# An antibody against a Spirosoma cytochrome c domain protein, mutation by mutation

The target is a cytochrome c domain-containing protein from Spirosoma, possibly just one domain of it, and the binder is an antibody Fv. All the structures and binding outcomes here are computed, and none has been measured.

Target sequence: MKPLFIGLILVNLVTMSCRKNDDIGVGPYTTTIACGALNPAQNLPWLRSLIDQFNADIVRAATYKGETYIDLYAYHWSCMGCHIYRCDGSSVDMSQLPTADREEITSRLWSQEPYVLYKRSL

Starting design: VH: QVQLQQSGPELVRPGVSVKISCKGSGYTITDFAIHWVKQSHAESLEWIGVIDFKNGEANYNQKFKDKATMTVDISSSTAYLELARLTSEDSAIYYCARVDAETLQMAYWGQGTLVTVSS VL: DIVMTQTPKFLLVSAGDKVTITCKASQSVVFLLTWYQQKPGQSPKLLIYYASTRHTGVPDRFTGSGYGTDFTFTISTVQAEDLAVYFCQQPLSEPNTFGGGTKVEIK

Folding the sequences together gives this model.
């Protein structure tokens, strides 16, 4: 409980101190909830890692048939539906879903009133 | 205001390369990418690809992967498109474009660069 | 690649006429469909995104509708300054693809 917990904190602090801009832990999205996490862009380790890896600009969530889907978007991508994940961090191959499921998931993720988990400050 | 200023027209012979430029101003260059679009005829637009200003990573339409090379220079706020081994089929207007953060669509376009390949 | 089939290729109309342009996608793009206007000698201009949302400053006479594979762009009362080529575009998947364009001319 004691030494391992301290080691995890030090690793996280080193990782956090290497971040430059767009601190995910601040801003209007700190009260969002998805995948069982408060502020999931900060507190869901696989999601935070993907945001950093891709330099993602916007993260959205939608629920369909009891499952939550996470979409990452970056201004440097030309694809609005190519980076979709489940809550366990596994990617979704939208081409293998039934057409009706693919359409509804996409429609909810890109709705006019989306559930935004993170948007990079400009 | 966001502006994209492209280099002037190019008249070139077949077989050579041309490098055209797109200078961005009025925004933080590293926050966005530059898209390149080819217009061969008045009714023919083709997406060439997109390049991230921050890290220089590019995604190409496979159709253009052996023809086009995109690069960026952060210090000059300029994106470049190089077209190799030009033929008459490369004669076109080439646009750079940037997405708008509110609409997420290409709302800002350069004025276009005419490339004419003739013998 | 998602093929965007745009019809008609050409319209010759009178000022005040209604213009209707159709765009059909080879597979569903849901509502992720964009319309551009390109006036002679100019760059493309964003008019409508998400099938039906007008970009800031776009007049009410320009409307869009559709979902899935079938989309419609309408100019309710065409004006002389609407002489242009109009393009649809899908931003859902790479490569982004455009319709073949519709040239609108005013008598």
């Amino acid at each position: 409980m004691k030494p391992l917990f301290i080691g995890l904190i030090l690793v996280n602090l080193v990782t956090m101190s290497c971040r430059k801009n767009d601190d995910i832990g601040v801003g209007p999205y700190t009260t969002t909830i998805a995948c069982g996490a408060l502020n999931p862009a900060q507190n869901l380790p696989w999601l935070r890692s993907l945001i950093d890896q891709f330099n993602a600009d916007i993260v959205r969530a939608a629920t369909y048939k009891g499952e939550t889907y996470i979409d990452l978007y970056a201004y440097h991508w030309s694809c609005m539906g190519c980076h979709i994940y489940r809550c366990d961090g596994s990617s979704v191959d939208m081409s293998q879903l039934p057409t009706a499921d693919r359409e509804e998931i996409t429609s909810r993720l890109w709705s006019q009133e989306p559930y935004v988990l993170y948007k990079r400050s400009l | 205001q966001v502006q994209l200023q492209q280099s002037g027209p190019e008249l070139v012979r077949p077989g050579v390369s041309v490098k055209i430029s797109c200078k961005g101003s009025g925004y933080t260059i590293t926050d966005f990418a530059i898209h390149w679009v080819k217009q061969s005829h008045a009714e023919s637009l083709e997406w060439i690809g997109v390049i991230d200003f921050k890290n220089g990573e590019a995604n190409y339409n496979q159709k253009f992967k052996d023809k086009a090379t995109m690069t960026v220079d952060i210090s000059s706020s300029t994106a470049y498109l190089e077209l190799a081994r030009l033929t008459s089929e490369d004669s076109a207007i080439y646009y750079c474009a940037r997405v708008d953060a509110e609409t997420l669509q290409m709302a800002y376009w350069g004025q276009g660069t005419l490339v004419t390949v003739s013998s | 690649d998602i093929v965007m089939t745009q019809t008609p290729k050409f319209l010759l109309v009178s000022a005040g006429d209604k213009v209707t342009i159709t765009c059909k996608a080879s597979q569903s793009v849901v509502f992720l469909l964009t319309w551009y206007q390109q006036k002679p000698g100019q760059s493309p201009k964003l008019l409508i995104y998400y099938a039906s949302t007008r970009h800031t400053g776009v007049p009410d006479r320009f409307t869009g509708s559709g979902y899935g594979t079938d989309f419609t762009f309408t100019i309710s009362t065409v004006q002389a300054e609407d002489l242009a080529v109009y393009f649809c575009q899908q931003p859902l998947s790479e490569p982004n693809t455009f319709g073949g364009g519709t040239k609108v001319e005013i008598k």

Residues are numbered sequentially along each chain, so they may differ from standard antibody numbering.

In the starting model, the heavy chain sits against target Tyr75, His76, Arg120 and Leu122. The light chain faces a target helix carrying Glu103, Thr106, Ser107 and Trp110, while its CDR-L3 runs along the target loop around Ser78 and Met80. Each step makes one mutation in the best design so far, called the reference.

## Step 1: Light-chain p.Pro91Asp

With p.Pro91Asp in CDR-L3, predicted affinity decreases. Aspartate keeps proline's backbone hydrogen bond and contact with target Met80, but other contacts go, including light-chain Tyr50 with Met80 and heavy-chain Ala101 with target Tyr75. A charge probably sits poorly beside methionine, and the loop may miss proline's rigidity. Proline stays.

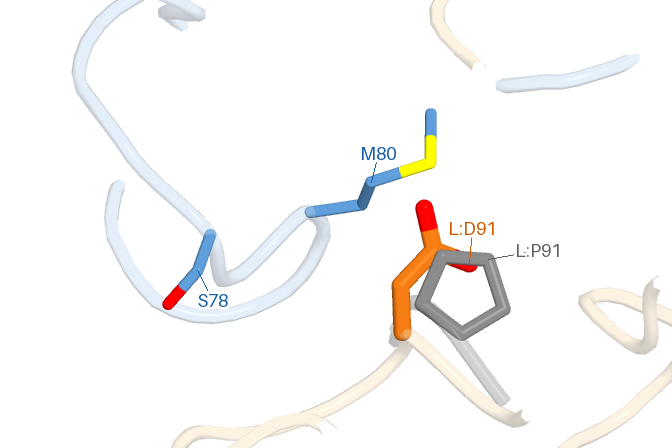
Light-chain p.Pro91Asp beside target Ser78 and Met80, with the old side chain in gray, the new one in orange and target residues in blue. The close-ups each come from a single predicted structure, whose polar contacts are dashed; a bond that most other predictions lack is treated as absent in the text.

## Step 2: Heavy-chain p.Asp52Glu

The CDR-H2 mutation p.Asp52Glu ranks about level with the reference. Aspartate rests against target His76. The longer glutamate does too, and adds hydrogen bonds to His76 and target Asn55. Their benefit may be offset by the cost of ordering a more flexible side chain and displacing its water. The mutation is not kept.

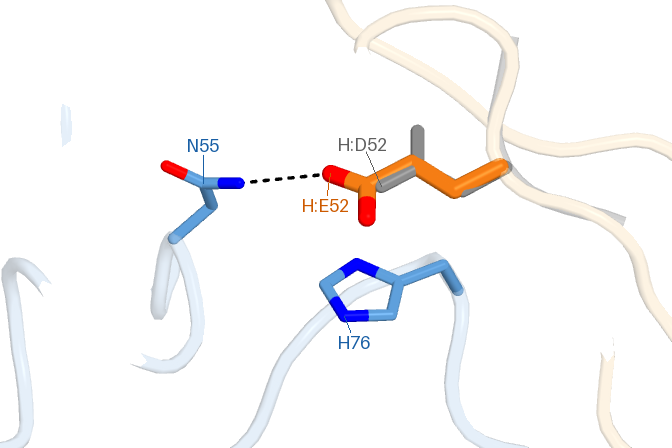
Heavy-chain p.Asp52Glu with target Asn55 and His76.

## Step 3: Light-chain p.Leu92Tyr

Introducing p.Leu92Tyr in CDR-L3 increases predicted affinity. Leucine contributes backbone hydrogen bonds to target Met80 and Gly81. Tyrosine preserves these, lies against Gly81 and target Arg102, and hydrogen bonds to the arginine.

Nearby, light-chain Ser28 gains a backbone hydrogen bond involving Arg102, and light-chain framework residue Tyr67 meets target Glu103 and Ser107. The gain plausibly comes from a broad ring with a polar tip reaching surface that leucine leaves unused. This design becomes the reference.

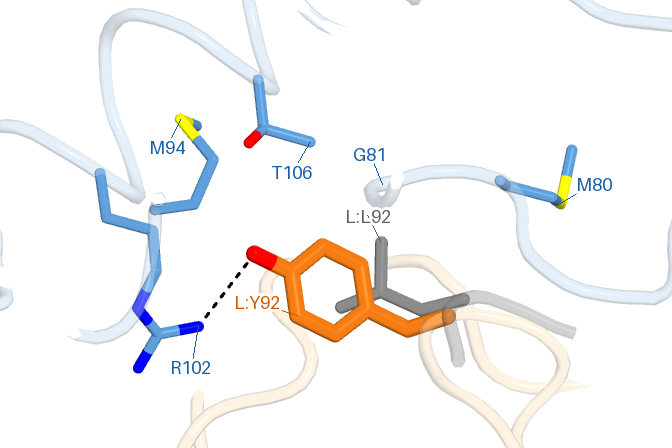
Light-chain p.Leu92Tyr among target Met80, Gly81, Met94, Arg102 and Thr106.

## Step 4: Light-chain p.Ser28Arg

Predicted affinity is essentially unchanged by p.Ser28Arg in CDR-L1. Arginine replaces serine's hydrogen bond to target Glu103 with a salt bridge. However, the backbone hydrogen bond with target Arg102 disappears, as do contacts such as light-chain Tyr67 with Glu103. Gains and losses appear to cancel, and the reference keeps serine.

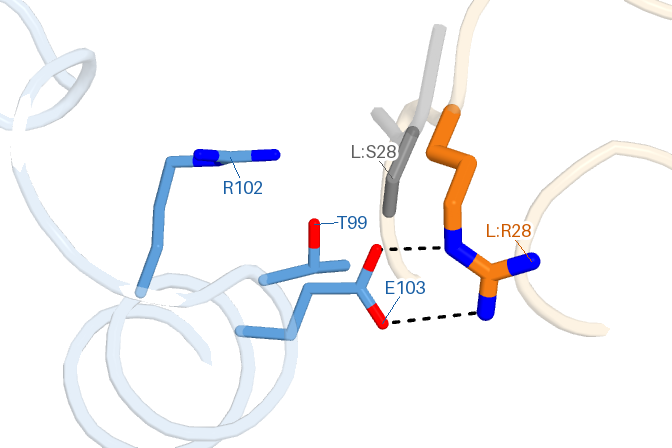
Light-chain p.Ser28Arg near target Thr99, Arg102 and Glu103.

## Step 5: Heavy-chain p.Ala101Val

In CDR-H3, p.Ala101Val scores about the same as the reference. Alanine touches target Tyr75, and valine extends that contact to target Leu122. There seems to be room for a slightly larger nonpolar group but little reward for it, so alanine remains.

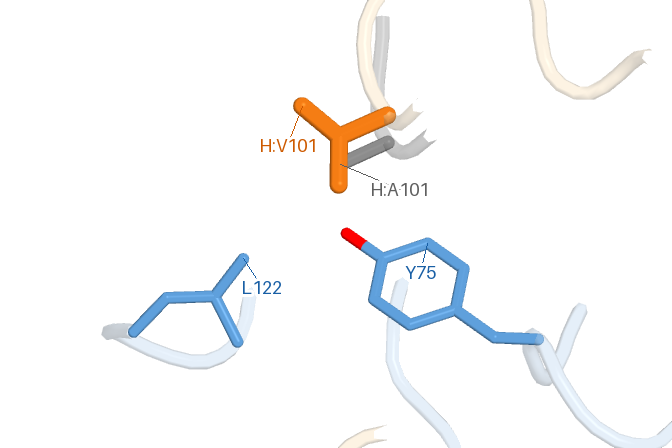
Heavy-chain p.Ala101Val next to target Tyr75 and Leu122.

## Step 6: Heavy-chain p.Asp31Glu

The design carrying p.Asp31Glu in CDR-H1 ranks lower. Aspartate forms a salt bridge and a backbone hydrogen bond with target Arg120 while touching target Leu122. Glutamate retains only the Leu122 contact, and light-chain Asn96 also loses packing against target Ser78. The charge is the same, so the likely problem is that the extra methylene puts it out of position. Aspartate is retained.

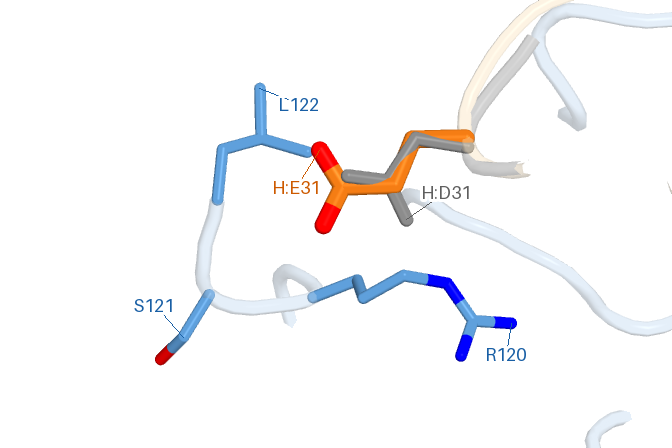
Heavy-chain p.Asp31Glu alongside target Arg120, Ser121 and Leu122.

## Step 7: Light-chain p.Leu32Phe

The CDR-L1 mutation p.Leu32Phe scores above the reference. In the reference, leucine contacts only target Met80. Phenylalanine reaches target Thr106 and Trp110 as well, spanning the loop and the helix, and light-chain Tyr92 now nestles against Met80.

Methionine and tryptophan are natural partners for an aromatic ring, which probably fills this space better. A few contacts go, including the backbone hydrogen bond between light-chain Ser28 and target Arg102. Phe32 joins Tyr92 in the new reference.

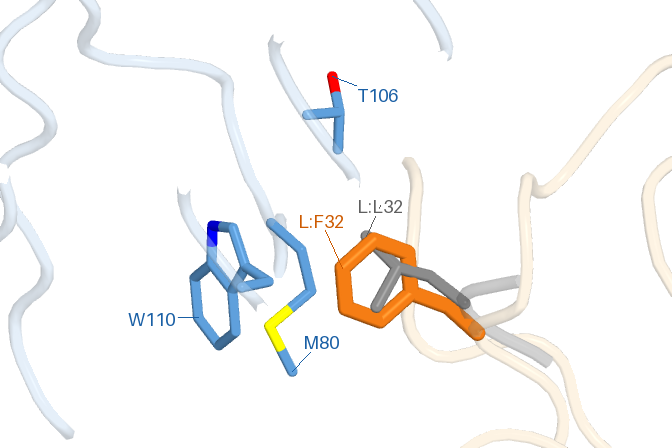
Light-chain p.Leu32Phe with target Met80, Thr106 and Trp110.

## Step 8: Light-chain p.Phe31Tyr

Predicted affinity decreases sharply with p.Phe31Tyr in CDR-L1. Both rings lie against target Ser107 and Trp110, and tyrosine adds hydrogen bonds to the backbone of those residues. Meanwhile, light-chain Tyr67 loses its hydrogen bond to Ser107.

The added hydroxyl may make the side chain too long to sit comfortably against the helix, though the contacts alone do not explain so large a drop. The reference keeps phenylalanine.

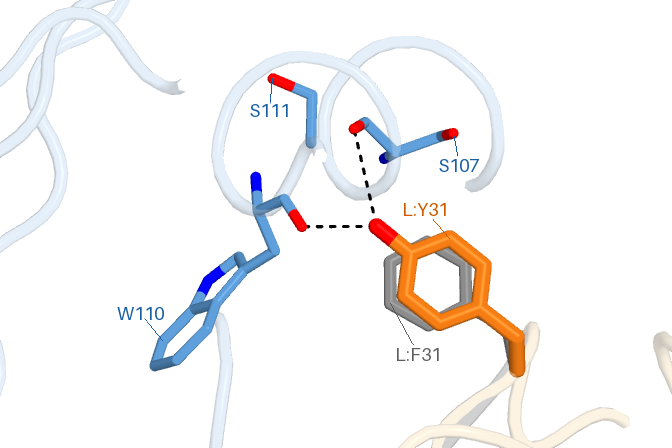
Light-chain p.Phe31Tyr against target Ser107, Trp110 and Ser111.

## Step 9: Light-chain p.Thr53Ser

With p.Thr53Ser in CDR-L2, the design scores below the reference. Threonine only grazes target Gln112, and so does serine, so the contacts offer no explanation. Threonine stays.

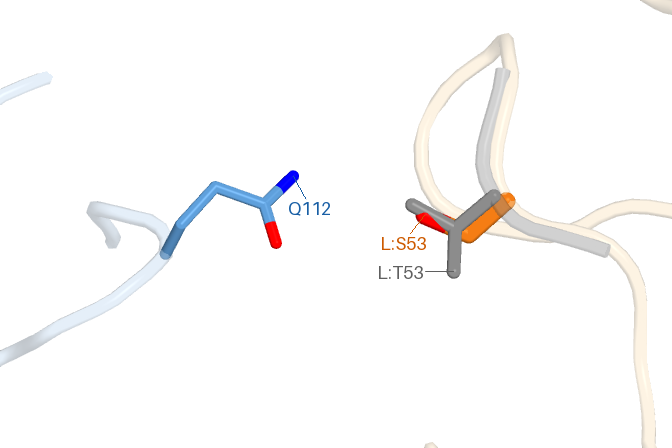
Light-chain p.Thr53Ser near target Gln112.

## Step 10: Heavy-chain p.Ala101Trp

Placing p.Ala101Trp in CDR-H3 decreases predicted affinity. Tryptophan keeps alanine's contact with target Tyr75 and reaches target Lys119 and Leu122. Since valine is tolerated here, the much larger ring may crowd the site or strain the loop despite touching more of the target. The mutation is dropped.

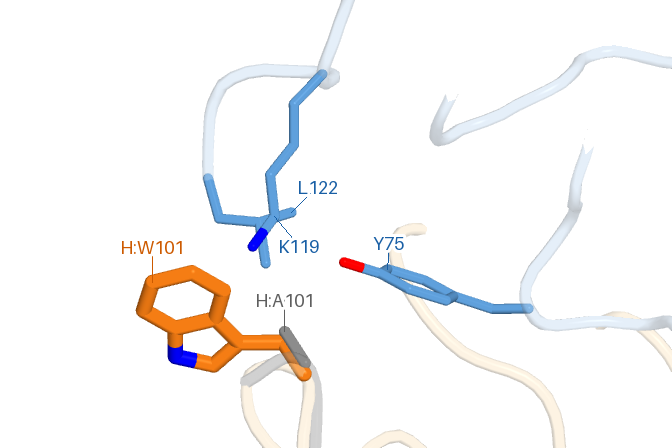
Heavy-chain p.Ala101Trp with target Tyr75, Lys119 and Leu122.

## Step 11: Light-chain p.Phe31His

The CDR-L1 mutation p.Phe31His ranks neither clearly higher nor lower. Histidine gives up phenylalanine's contact with target Ser107, stays against target Trp110 and hydrogen bonds to that residue's backbone. A polar ring is therefore tolerated, which suggests that tyrosine's trouble is length or geometry more than polarity. The reference is unchanged.

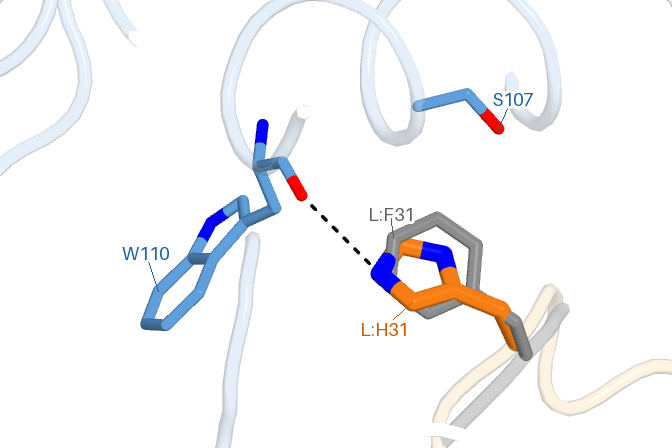
Light-chain p.Phe31His beside target Ser107 and Trp110.

## Step 12: Light-chain p.Ser28Arg

Tried on the reference that now includes light-chain Phe32, p.Ser28Arg ranks higher. Serine's hydrogen bond to target Glu103 again becomes a salt bridge, with arginine also lying against the glutamate. Light-chain Tyr67 gains a hydrogen bond to Glu103, light-chain Tyr50 meets target Met80, and heavy-chain Lys54 touches target Asn55.

In step 4, this mutation costs a backbone hydrogen bond with target Arg102. Here that bond is already gone, which may be why the exchange now pays. A neutral mutation can be worth revisiting once its surroundings change. Arg28 is carried forward.

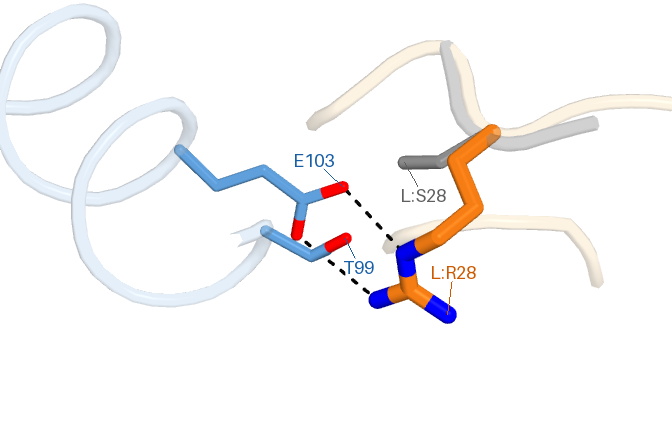
Light-chain p.Ser28Arg near target Thr99 and Glu103.

## Step 13: Light-chain p.Arg28Lys

Making p.Arg28Lys in CDR-L1 sends the design far below the reference in the ranking. Lysine keeps a salt bridge to target Glu103 but leans against target Thr99 instead of the glutamate. Light-chain Val30 shifts from Glu103 to target Thr106, heavy-chain Leu104 trades target Ile58 for Met80, and other contacts rearrange too.

Positive charge alone does not seem sufficient. Arginine's flat guanidinium group may hold Glu103 in a way that lysine's amine cannot, although the size of the loss is hard to read from the contacts. Arginine remains.

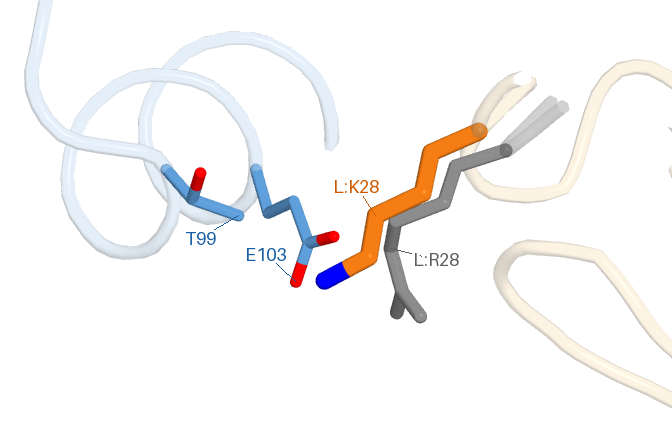
Light-chain p.Arg28Lys with target Thr99 and Glu103.

## Step 14: Light-chain p.Ser93Thr

Predicted affinity holds about steady with p.Ser93Thr in CDR-L3. Serine only brushes target Ser78, and threonine brushes Ser78 and target Cys79, while heavy-chain Lys54 slips away from target Asn55. The extra methyl group apparently finds little to do, and it is not kept.

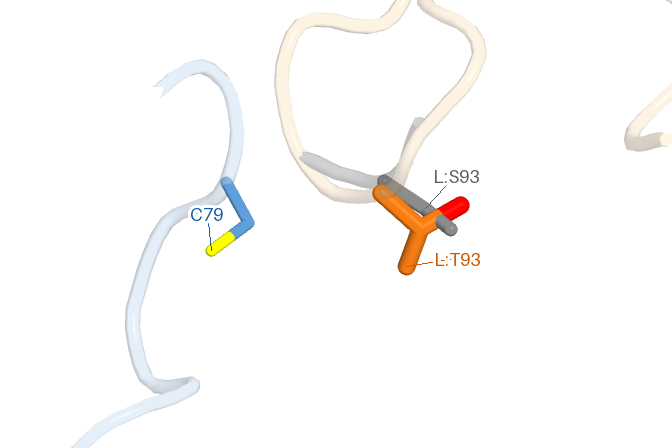
Light-chain p.Ser93Thr close to target Cys79.

## The final design

The best design overall comes from step 12 and carries light-chain p.Ser28Arg, p.Leu32Phe and p.Leu92Tyr. It ranks far higher than the start, and its interface is predicted with confidence.

Final design: VH: QVQLQQSGPELVRPGVSVKISCKGSGYTITDFAIHWVKQSHAESLEWIGVIDFKNGEANYNQKFKDKATMTVDISSSTAYLELARLTSEDSAIYYCARVDAETLQMAYWGQGTLVTVSS VL: DIVMTQTPKFLLVSAGDKVTITCKASQRVVFFLTWYQQKPGQSPKLLIYYASTRHTGVPDRFTGSGYGTDFTFTISTVQAEDLAVYFCQQPYSEPNTFGGGTKVEIK

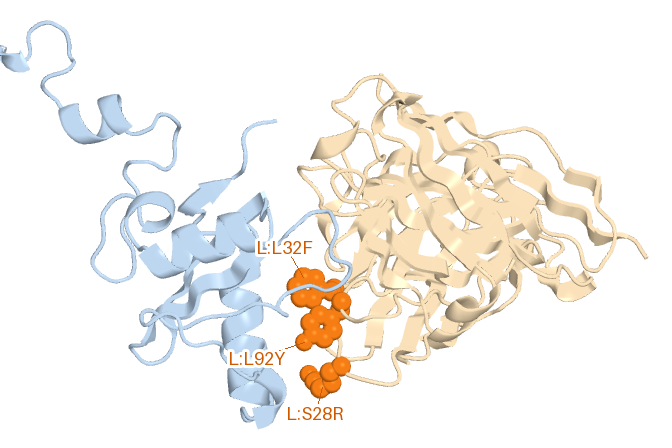
The whole final complex, with the target in pale blue, the binder in pale orange and the side chains that differ from the start as orange spheres.

## What this target wants from a binder

The predictions favor aromatic side chains around target Met80 and Trp110. Light-chain Phe32 spans the two, Phe31 covers Trp110, and Tyr92 rests on Met80 while keeping a backbone hydrogen bond to it. Tyr92's early contact with target Arg102 is absent from the final model.

At the charged sites, the predictions favor particular shapes: arginine at light-chain 28 for target Glu103, once Phe32 is present, and aspartate at heavy-chain 31 for target Arg120. Lysine and glutamate, respectively, fare worse despite carrying the same charges.

Heavy-chain Phe32, Val99, Ala101 and Leu104 provide nonpolar cover for target Tyr75, and light-chain Glu94 and Asn96 hydrogen bond to target Ser78. Of these, only position 101 is tested, and it prefers a small side chain to tryptophan.

The predictions also argue against aspartate at light-chain 91, tyrosine at light-chain 31 and serine at light-chain 53. Extra contacts are an unreliable guide on this surface, since several mutations add them and still rank the same or lower.